User: Which surface of the target does this nanobody cover? The target is a DUF4253 domain-containing protein from unclassified Nocardioides, and these are the two chains, each numbered sequentially from its first residue.
Target sequence: MYSKPYDEMTRLEQKMFWAVREGAMLHELPMSEVDNPGSDNEVRWPAEQPEDCAGVLLRWFDEGLVGVMTTEDERDLPSAEARRVLADHEAWSSTHSLFITDSGDAALI
Starting nanobody: QVQLQESGGGLVQPGGSLRLSCAASGSDFSAYGYGWYRQPPGKQREWVATISTDGFTRYADSVKGRFAISRDNAKNTVYLQMNDLKPEDTAVYYCNAFLGRSKSWGQGTQVTVSS

Modelled complex:
Amino acid sequence: MYSKPYDEMTRLEQKMFWAVREGAMLHELPMSEVDNPGSDNEVRWPAEQPEDCAGVLLRWFDEGLVGVMTTEDERDLPSAEARRVLADHEAWSSTHSLFITDSGDAALI
Amino acid sequence: QVQLQESGGGLVQPGGSLRLSCAASGSDFSAYGYGWYRQPPGKQREWVATISTDGFTRYADSVKGRFAISRDNAKNTVYLQMNDLKPEDTAVYYCNAFLGRSKSWGQGTQVTVSS
């Protein structure tokens, strides 16, 4: 599943798509948010369960589409560490951020 | 290598307003997305708002209806208009710029909301 258009994503996947492309910090992933408030293009994103967010991101990680880096100095985590960090959603914090890989940029459209 | 400088912070009473500015230099301003983040005392940095290259805006629910992010490509500046400020909005506010996987951060400006 290496090419998935935005319109074919679930609502949760769409939320995570924006988070990955904006390099979100991990602890923010479950939080509710709103796009274009007050306009005809307003979208409301409800709060999510952290484990559901982790499920999407682990799938994309295992497909080579996303990675994890340190927030402060943007150092890529080694693959095994990144996967462990994504899976340990109870410990998510501002110390780690998402990034999109070249493969992810091509596949998540 | 985008360089970012925040300004406009200060001390304000509850219910007041402030406008933060983030001046960007060193790169093509219009090619970047921008965001505002904040770090309350003793808490983790948290996302506040994002504005895309196309002007789409995104907000944390905690600030919707009170804060407005905007950008002025002619002035290479991003703004955060903060209205109806509350003590829980007290934080250091950071601007960031993002393009692809890279992010650049400013040094932050202190906002204190206190009676």

Model: It covers a mostly acidic patch. Helical W18, E22, H27 and E28 lie beside strand residues E33, V34 and D35, with the loop residues M25, S32, N36 and P37 close by. At another edge, the target's E74 and D76 sit near the hydrophobic M69 and F99. The nanobody reaches the first region mainly through CDR2 and framework residues, and the second through CDR3. Both the structures and the binding effects discussed here are computed estimates, and no experiment has tested them.

User: Start with the triple mutant T57R+G100Q+R101Y. Compared with the baseline, has binding to the target improved?

Model: In the baseline, CDR2's T57 makes backbone hydrogen bonds with the target's N36. In CDR3, G100 only grazes R21, while R101 forms a salt bridge with D76 and packs against F99. The prediction is no: binding declines by a wide margin, and the baseline stands. The model finds no reliable placement for the new residues. A likely contributor is R101Y, since tyrosine lacks the positive charge that pairs with D76, but the three mutations are not separated.

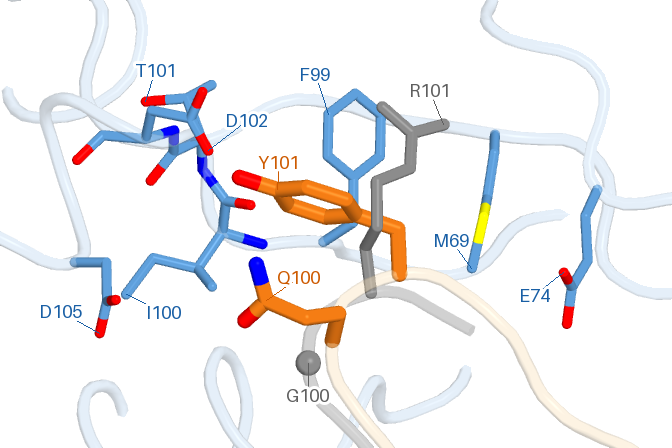
Close-up of R101Y and G100Q in orange, laid onto the earlier design's pose, with the old side chains in gray and target residues including M69, E74 and F99 in blue. These views use one predicted model apiece and draw its polar contacts as dashes; some don't hold up in repeat predictions, and the text doesn't count them.

User: Now F98L alone. Which is predicted to bind more tightly, the mutant or the baseline?

Model: F98 sits in CDR3 and packs against the target's E22. The baseline is predicted to bind far more tightly, so F98 stays. L98 has no dependable modelled position, which leaves no new contacts to read. Leucine is smaller and not aromatic, but it is still hydrophobic, so the contacts don't really explain so large a drop.

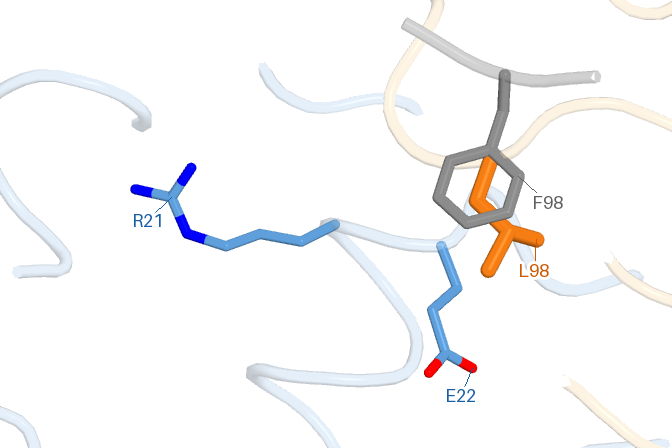
Close-up of F98L with the target's R21 and E22.

User: If we introduce R101L, should we expect the binder to improve?

Model: This is the CDR3 arginine again, with its salt bridge to the target's D76 and its packing on F99. No, a steep decline is expected, and the baseline is kept. The model does not place L101 with confidence. Leucine could still offer a hydrophobic surface to F99, but it has no charge to pair with D76, which is probably the main loss.

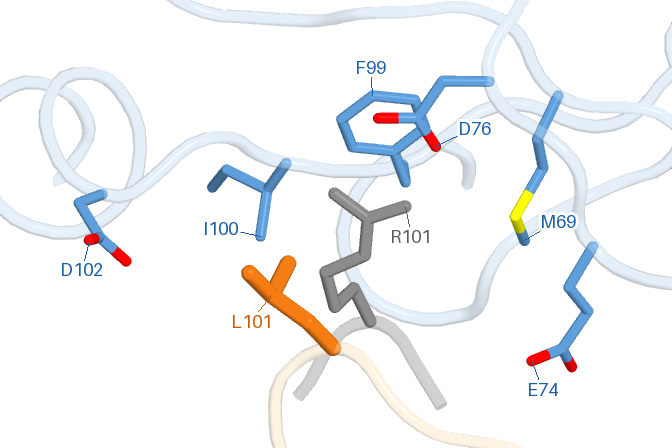
Close-up of R101L, laid onto the earlier design's pose, with the target's M69, E74, D76 and F99.

User: Does Y59G make the binder stickier to the target?

Model: Y59, in CDR2, shares a backbone hydrogen bond with the target's V34 and packs its ring on P37. The mutant is predicted to be about equally sticky, so Y59 remains in the baseline. G59 keeps the backbone bond and gives up the ring's packing, while the binder's K64 gains a salt bridge with the target's E42. The bond to V34 doesn't depend on the side chain, which may be why so little changes.

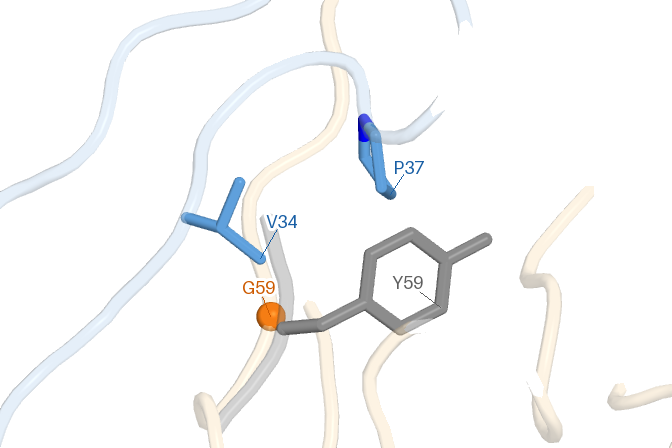
Close-up of Y59G with the target's V34 and P37.

User: Take T50K+Y59D+S102N. Is binding any better than the baseline's?

Model: T50, in CDR2, hydrogen-bonds to and packs on the target's E22. Y59 has the V34 and P37 contacts just described, and CDR3's S102 only brushes E74. No, binding is predicted to decline, and none of the three is carried forward. The modelled interface is too uncertain to give new contacts. An acidic side chain at 59 may sit poorly beside hydrophobic V34 and P37, but the mutations were only tried together.

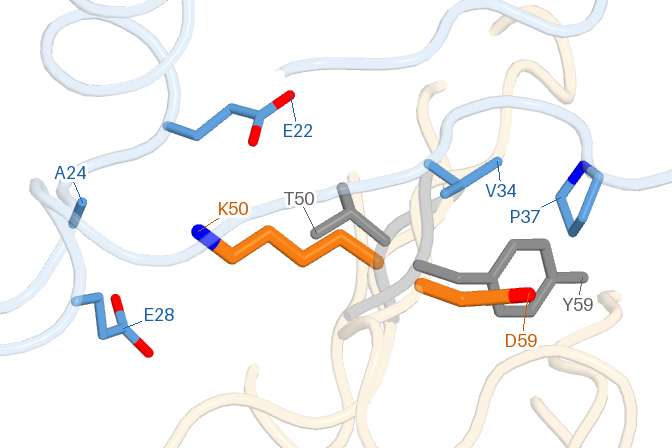
Close-up of Y59D and T50K with the target's E22, E28, V34 and P37.

User: Compare Y59V+R101V+S102N with the baseline: which should bind more tightly?

Model: The residues replaced are Y59 on the target's V34 and P37, R101 on D76 and F99, and S102 at the margin of E74. The baseline is predicted to win by a large margin and is retained. Again, no trustworthy pose emerges. Valine at 101 cannot form the salt bridge with D76, a plausible part of the loss, though the trio doesn't isolate it.

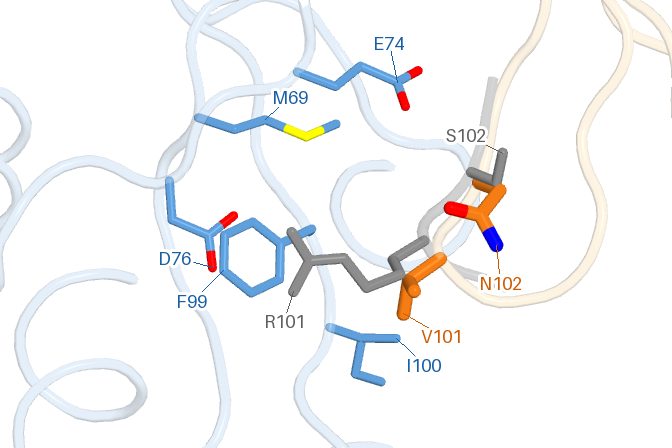
Close-up of R101V and S102N, laid onto the earlier design's pose, with the target's M69, E74, D76 and F99.

User: If we introduce F56Y+R101K+S102H, should we expect an improvement?

Model: F56, in CDR2, packs on the target's N36. R101 holds D76 and F99, and S102 has only a slight contact with E74. Yes, improvement is expected, and all three mutations enter the new baseline. Y56 now packs on W18, D35 and N36 and hydrogen-bonds to D35. K101 keeps the salt bridge with D76 and packs on M69 and F99, while H102 hydrogen-bonds to E74. The added polar contacts with acidic residues probably help, but the gain belongs to the set.

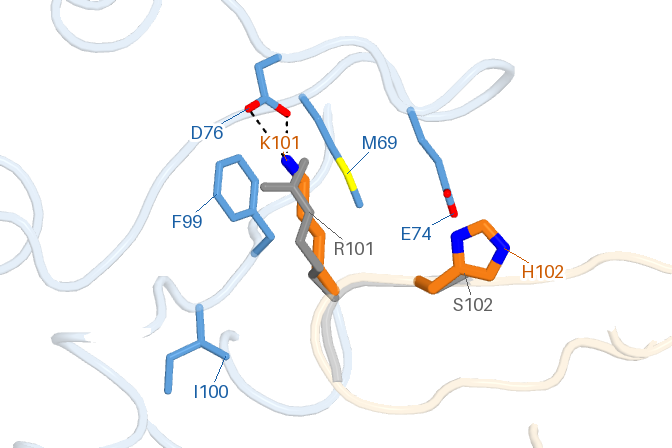
Close-up of R101K and S102H with the target's M69, E74, D76 and F99.

User: From that baseline, does H102R make the binder stickier?

Model: H102 is the CDR3 residue that now hydrogen-bonds to the target's E74. The mutant is predicted to be less sticky, so H102 stays. R102 only skims E74. Arginine's charge should suit an acidic partner in principle, but the modelled side chain doesn't form that pairing, and the lost hydrogen bond is the likeliest reason for the decline.

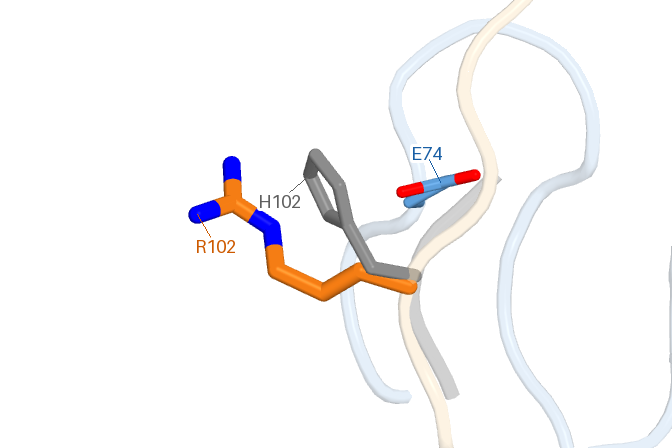
Close-up of H102R with the target's E74.

User: And K101Y: does it improve on the current baseline?

Model: K101 packs on the target's M69 and F99 and forms a salt bridge with D76. No, binding is predicted to weaken, and K101 is kept. Y101 still packs on M69 and F99, and it also packs on and hydrogen-bonds to D76. What disappears is the positive charge, which suggests that a neutral hydrogen bond doesn't fully replace the salt bridge.

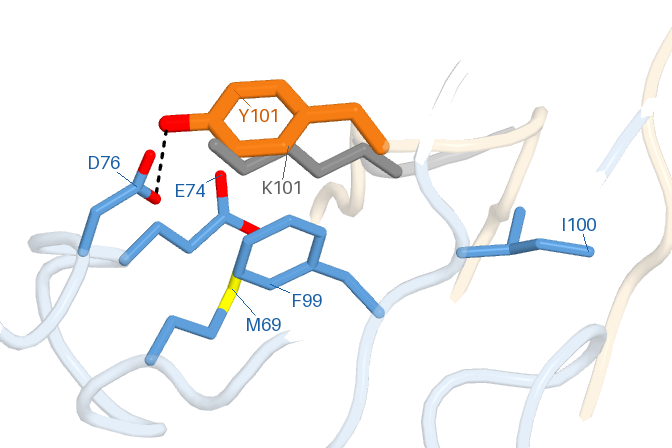
Close-up of K101Y with the target's M69, E74, D76 and F99.

User: Next is T57R+Y59G in CDR2. Which is the tighter predicted binder, this mutant or the baseline?

Model: T57 makes backbone hydrogen bonds with the target's N36, plus one to its side chain. Y59 bonds to V34 through its backbone and packs on P37. The mutant is predicted to be tighter, and both mutations join the baseline. R57 and G59 keep the backbone bonds to N36 and V34, but the contacts show no clear gain. Arginine's positive charge may suit the acidic surroundings. Y59G alone made little difference earlier, which hints at T57R, though T57R was not tested alone.

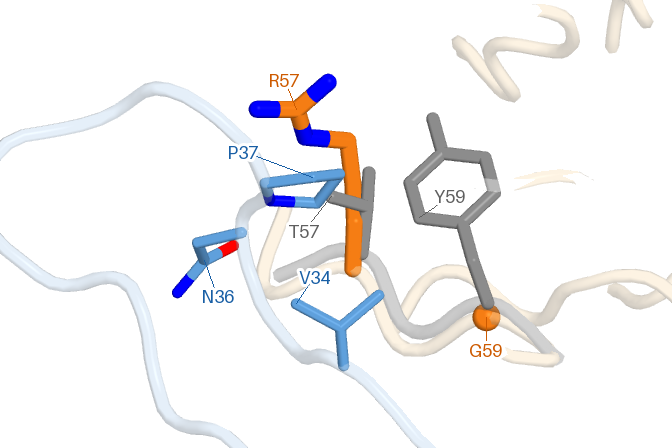
Close-up of T57R and Y59G with the target's V34, N36 and P37.

User: What if F98L is introduced into this newer baseline? Should we expect improvement?

Model: F98 still packs on the target's E22 here. Yes, this time improvement is expected, and L98 is carried forward. L98 also packs on E22, and the binder's R57 gains packing on N36. The same mutation was predicted to be very harmful in the starting design, so its effect seems to depend on the residues around it. The contacts don't show why it reverses.

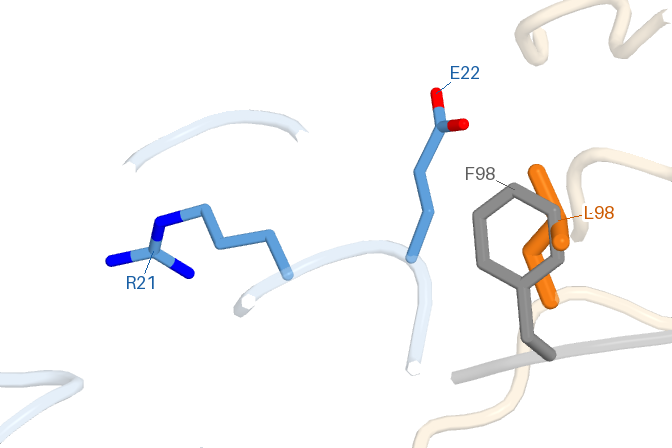
Close-up of F98L in the later baseline with the target's R21 and E22.

User: Does G59S make the binder any stickier?

Model: G59 contributes a backbone hydrogen bond with the target's V34. The mutant is predicted to be less sticky, so glycine stays. S59 keeps that bond, but the neighbouring R57 no longer packs on the target's N36. Even a small side chain may disturb this stretch of CDR2, though the contact change is modest.

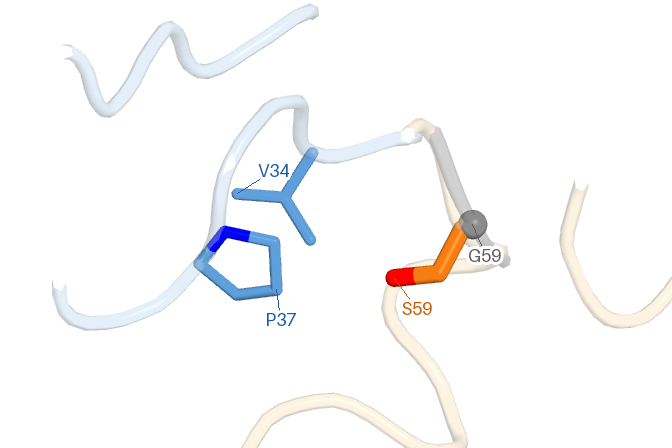
Close-up of G59S with the target's V34 and P37.

User: How about Y56F+R57A: is binding improved over the baseline?

Model: Y56 packs on the target's W18, D35 and N36 and hydrogen-bonds to D35. R57 has its backbone bonds to N36, packs on that residue, and reaches the backbone of P37 with its side chain. No, a severe decline is predicted, and both residues are retained. The mutant has no well-defined modelled interface. Phenylalanine lacks the hydroxyl needed for the D35 bond, and alanine lacks arginine's long, charged side chain. Either loss could matter, and the pair doesn't tell them apart.

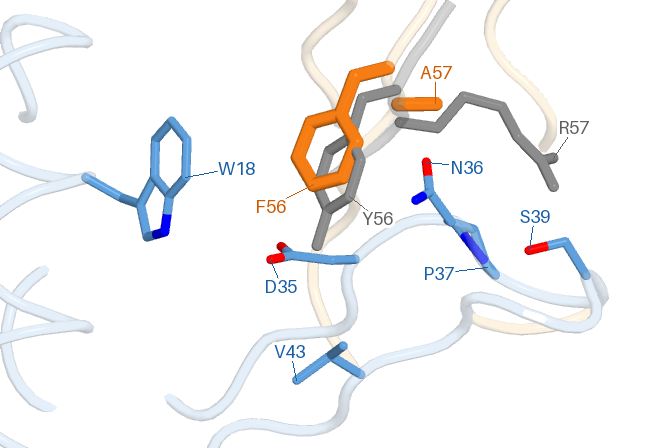
Close-up of R57A and Y56F with the target's W18, D35, N36 and P37.

User: Compare R57T+G59L+L98M with the baseline. Which binds more tightly?

Model: The starting contacts are R57 on the target's N36 and P37, G59 on V34 through its backbone, and L98 on E22. The baseline is predicted to be much the tighter binder, so it stands. T57 and L59 keep their backbone bonds, L59 adds packing on P37, and the binder's W47 gains packing on E28. However, M98 makes only light contact with E22, Y56 loses W18, and D61 loses its hydrogen bond to S32. Bulky leucine at 59 may displace its neighbours, but the three mutations remain entangled.

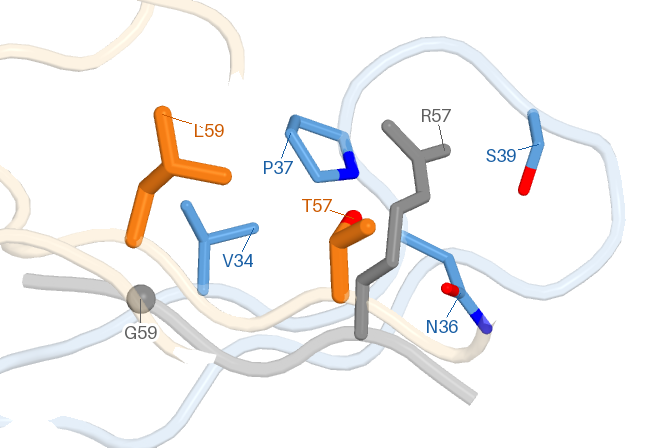
Close-up of R57T and G59L with the target's V34, N36, P37 and S39.

User: If T50I+R57D is introduced, should the binder improve?

Model: T50 hydrogen-bonds to and packs on the target's E22, and R57 holds N36 and P37. No, a marked decline is expected, and the baseline is unchanged. The modelled binder adopts a different pose, in which I50 packs on H27 and M31 and D57 has no lasting contact. Placing a negative charge near an acidic surface is a probable problem, though T50I may contribute too.

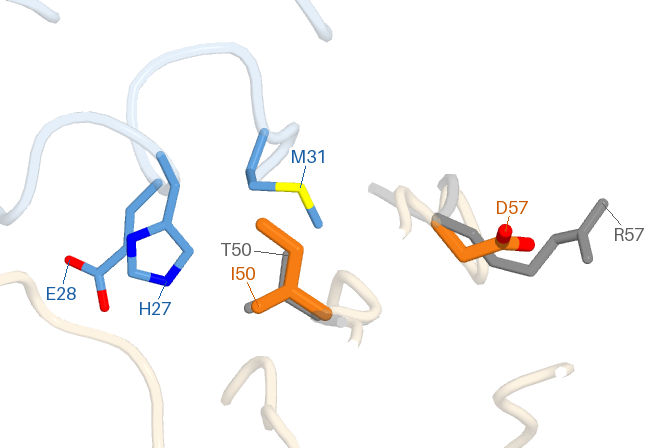
Close-up of R57D and T50I, with the old binder laid onto the new pose, and the target's H27, E28 and M31.

User: Does S52T make the binder stickier?

Model: S52 is a CDR2 residue with no lasting contact to the target. Yes, the mutant is predicted to be stickier, and T52 enters the baseline. T52 packs on the target's W18, while R57 loses its side-chain bond to the backbone of P37. Threonine's extra methyl group probably favors the contact with tryptophan.

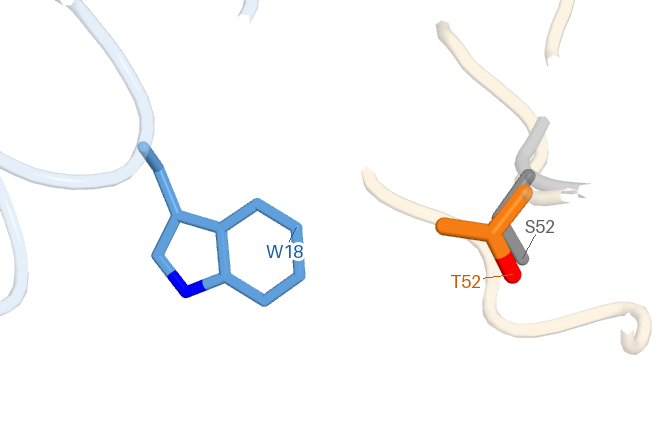
Close-up of S52T with the target's W18.

User: Then R57I+R58I+G59L: is binding better than this baseline's?

Model: R57 and G59 make backbone bonds to the target's N36 and V34. R58 packs on W18, E22 and D35 and forms salt bridges with E22, E33 and D35. No, binding is predicted to fall sharply, and none of these mutations is kept. The model offers no dependable interface. Isoleucine cannot supply the positive charge that R58 brings to three acidic residues, a likely major loss, although all three positions changed together.

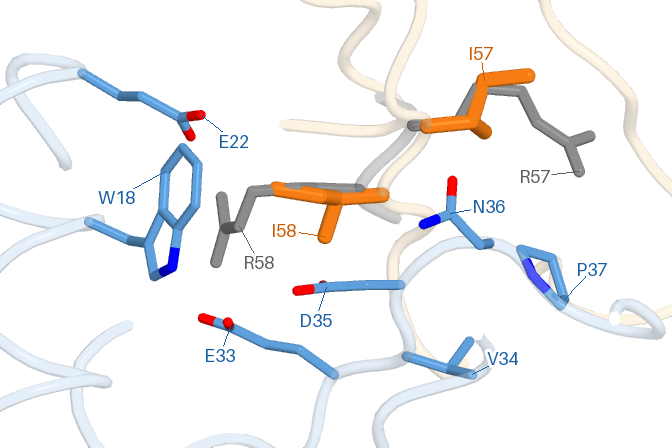
Close-up of R58I and R57I, laid onto the earlier design's pose, with the target's W18, E22, E33, D35 and N36.

User: Which design is the best overall, then?

Model: It is the baseline that includes S52T. It carries S52T, F56Y, T57R, Y59G, F98L, R101K and S102H, and it is predicted to bind far better than the starting nanobody.
Final design: QVQLQESGGGLVQPGGSLRLSCAASGSDFSAYGYGWYRQPPGKQREWVATITTDGYRRGADSVKGRFAISRDNAKNTVYLQMNDLKPEDTAVYYCNALLGKHKSWGQGTQVTVSS

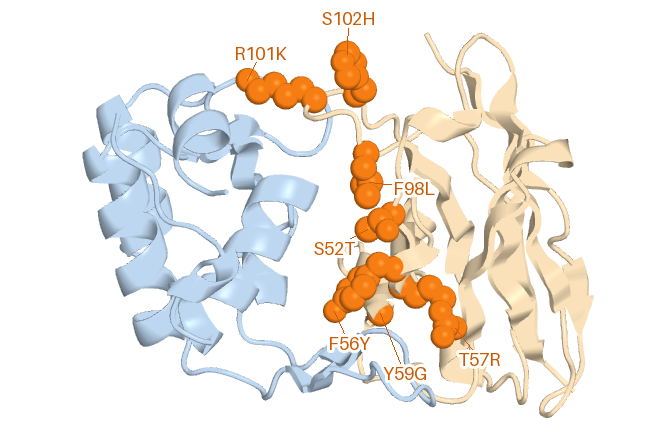
The whole final complex, with the target in pale blue, the binder in pale orange, and the side chains that differ from the start as orange spheres.

User: So what does this target want from a binder?

Model: Above all, the predictions favor positive charge placed against its acidic residues. At binder position 101, lysine or arginine pairs with the target's D76. Tyrosine and leucine each fared worse there when tried alone, so hydrophobic contact with F99 is not enough. R58 faces E22, E33 and D35, and its only replacement, within a triple mutant, was strongly disfavored.

In the rest of CDR2, the predictions favor T52 against W18 and an aromatic residue with a hydroxyl at 56, to reach W18 and D35. The case for Y56 rests on combined mutations. So does the case for R57, where aspartate looks especially risky. Position 59 mainly needs its backbone bond to V34: glycine serves well, serine alone was worse, and larger or acidic replacements failed only in combinations. T50 is best left alone, with the same caveat.

In CDR3, H102 is favored over arginine beside E74, while leucine at 98 helps only in the later context, so it should be retested whenever its neighbours change. The framework contacts, such as Q44 with H27, S93 and S94, persist throughout the final design but were never varied, so their importance remains an open question.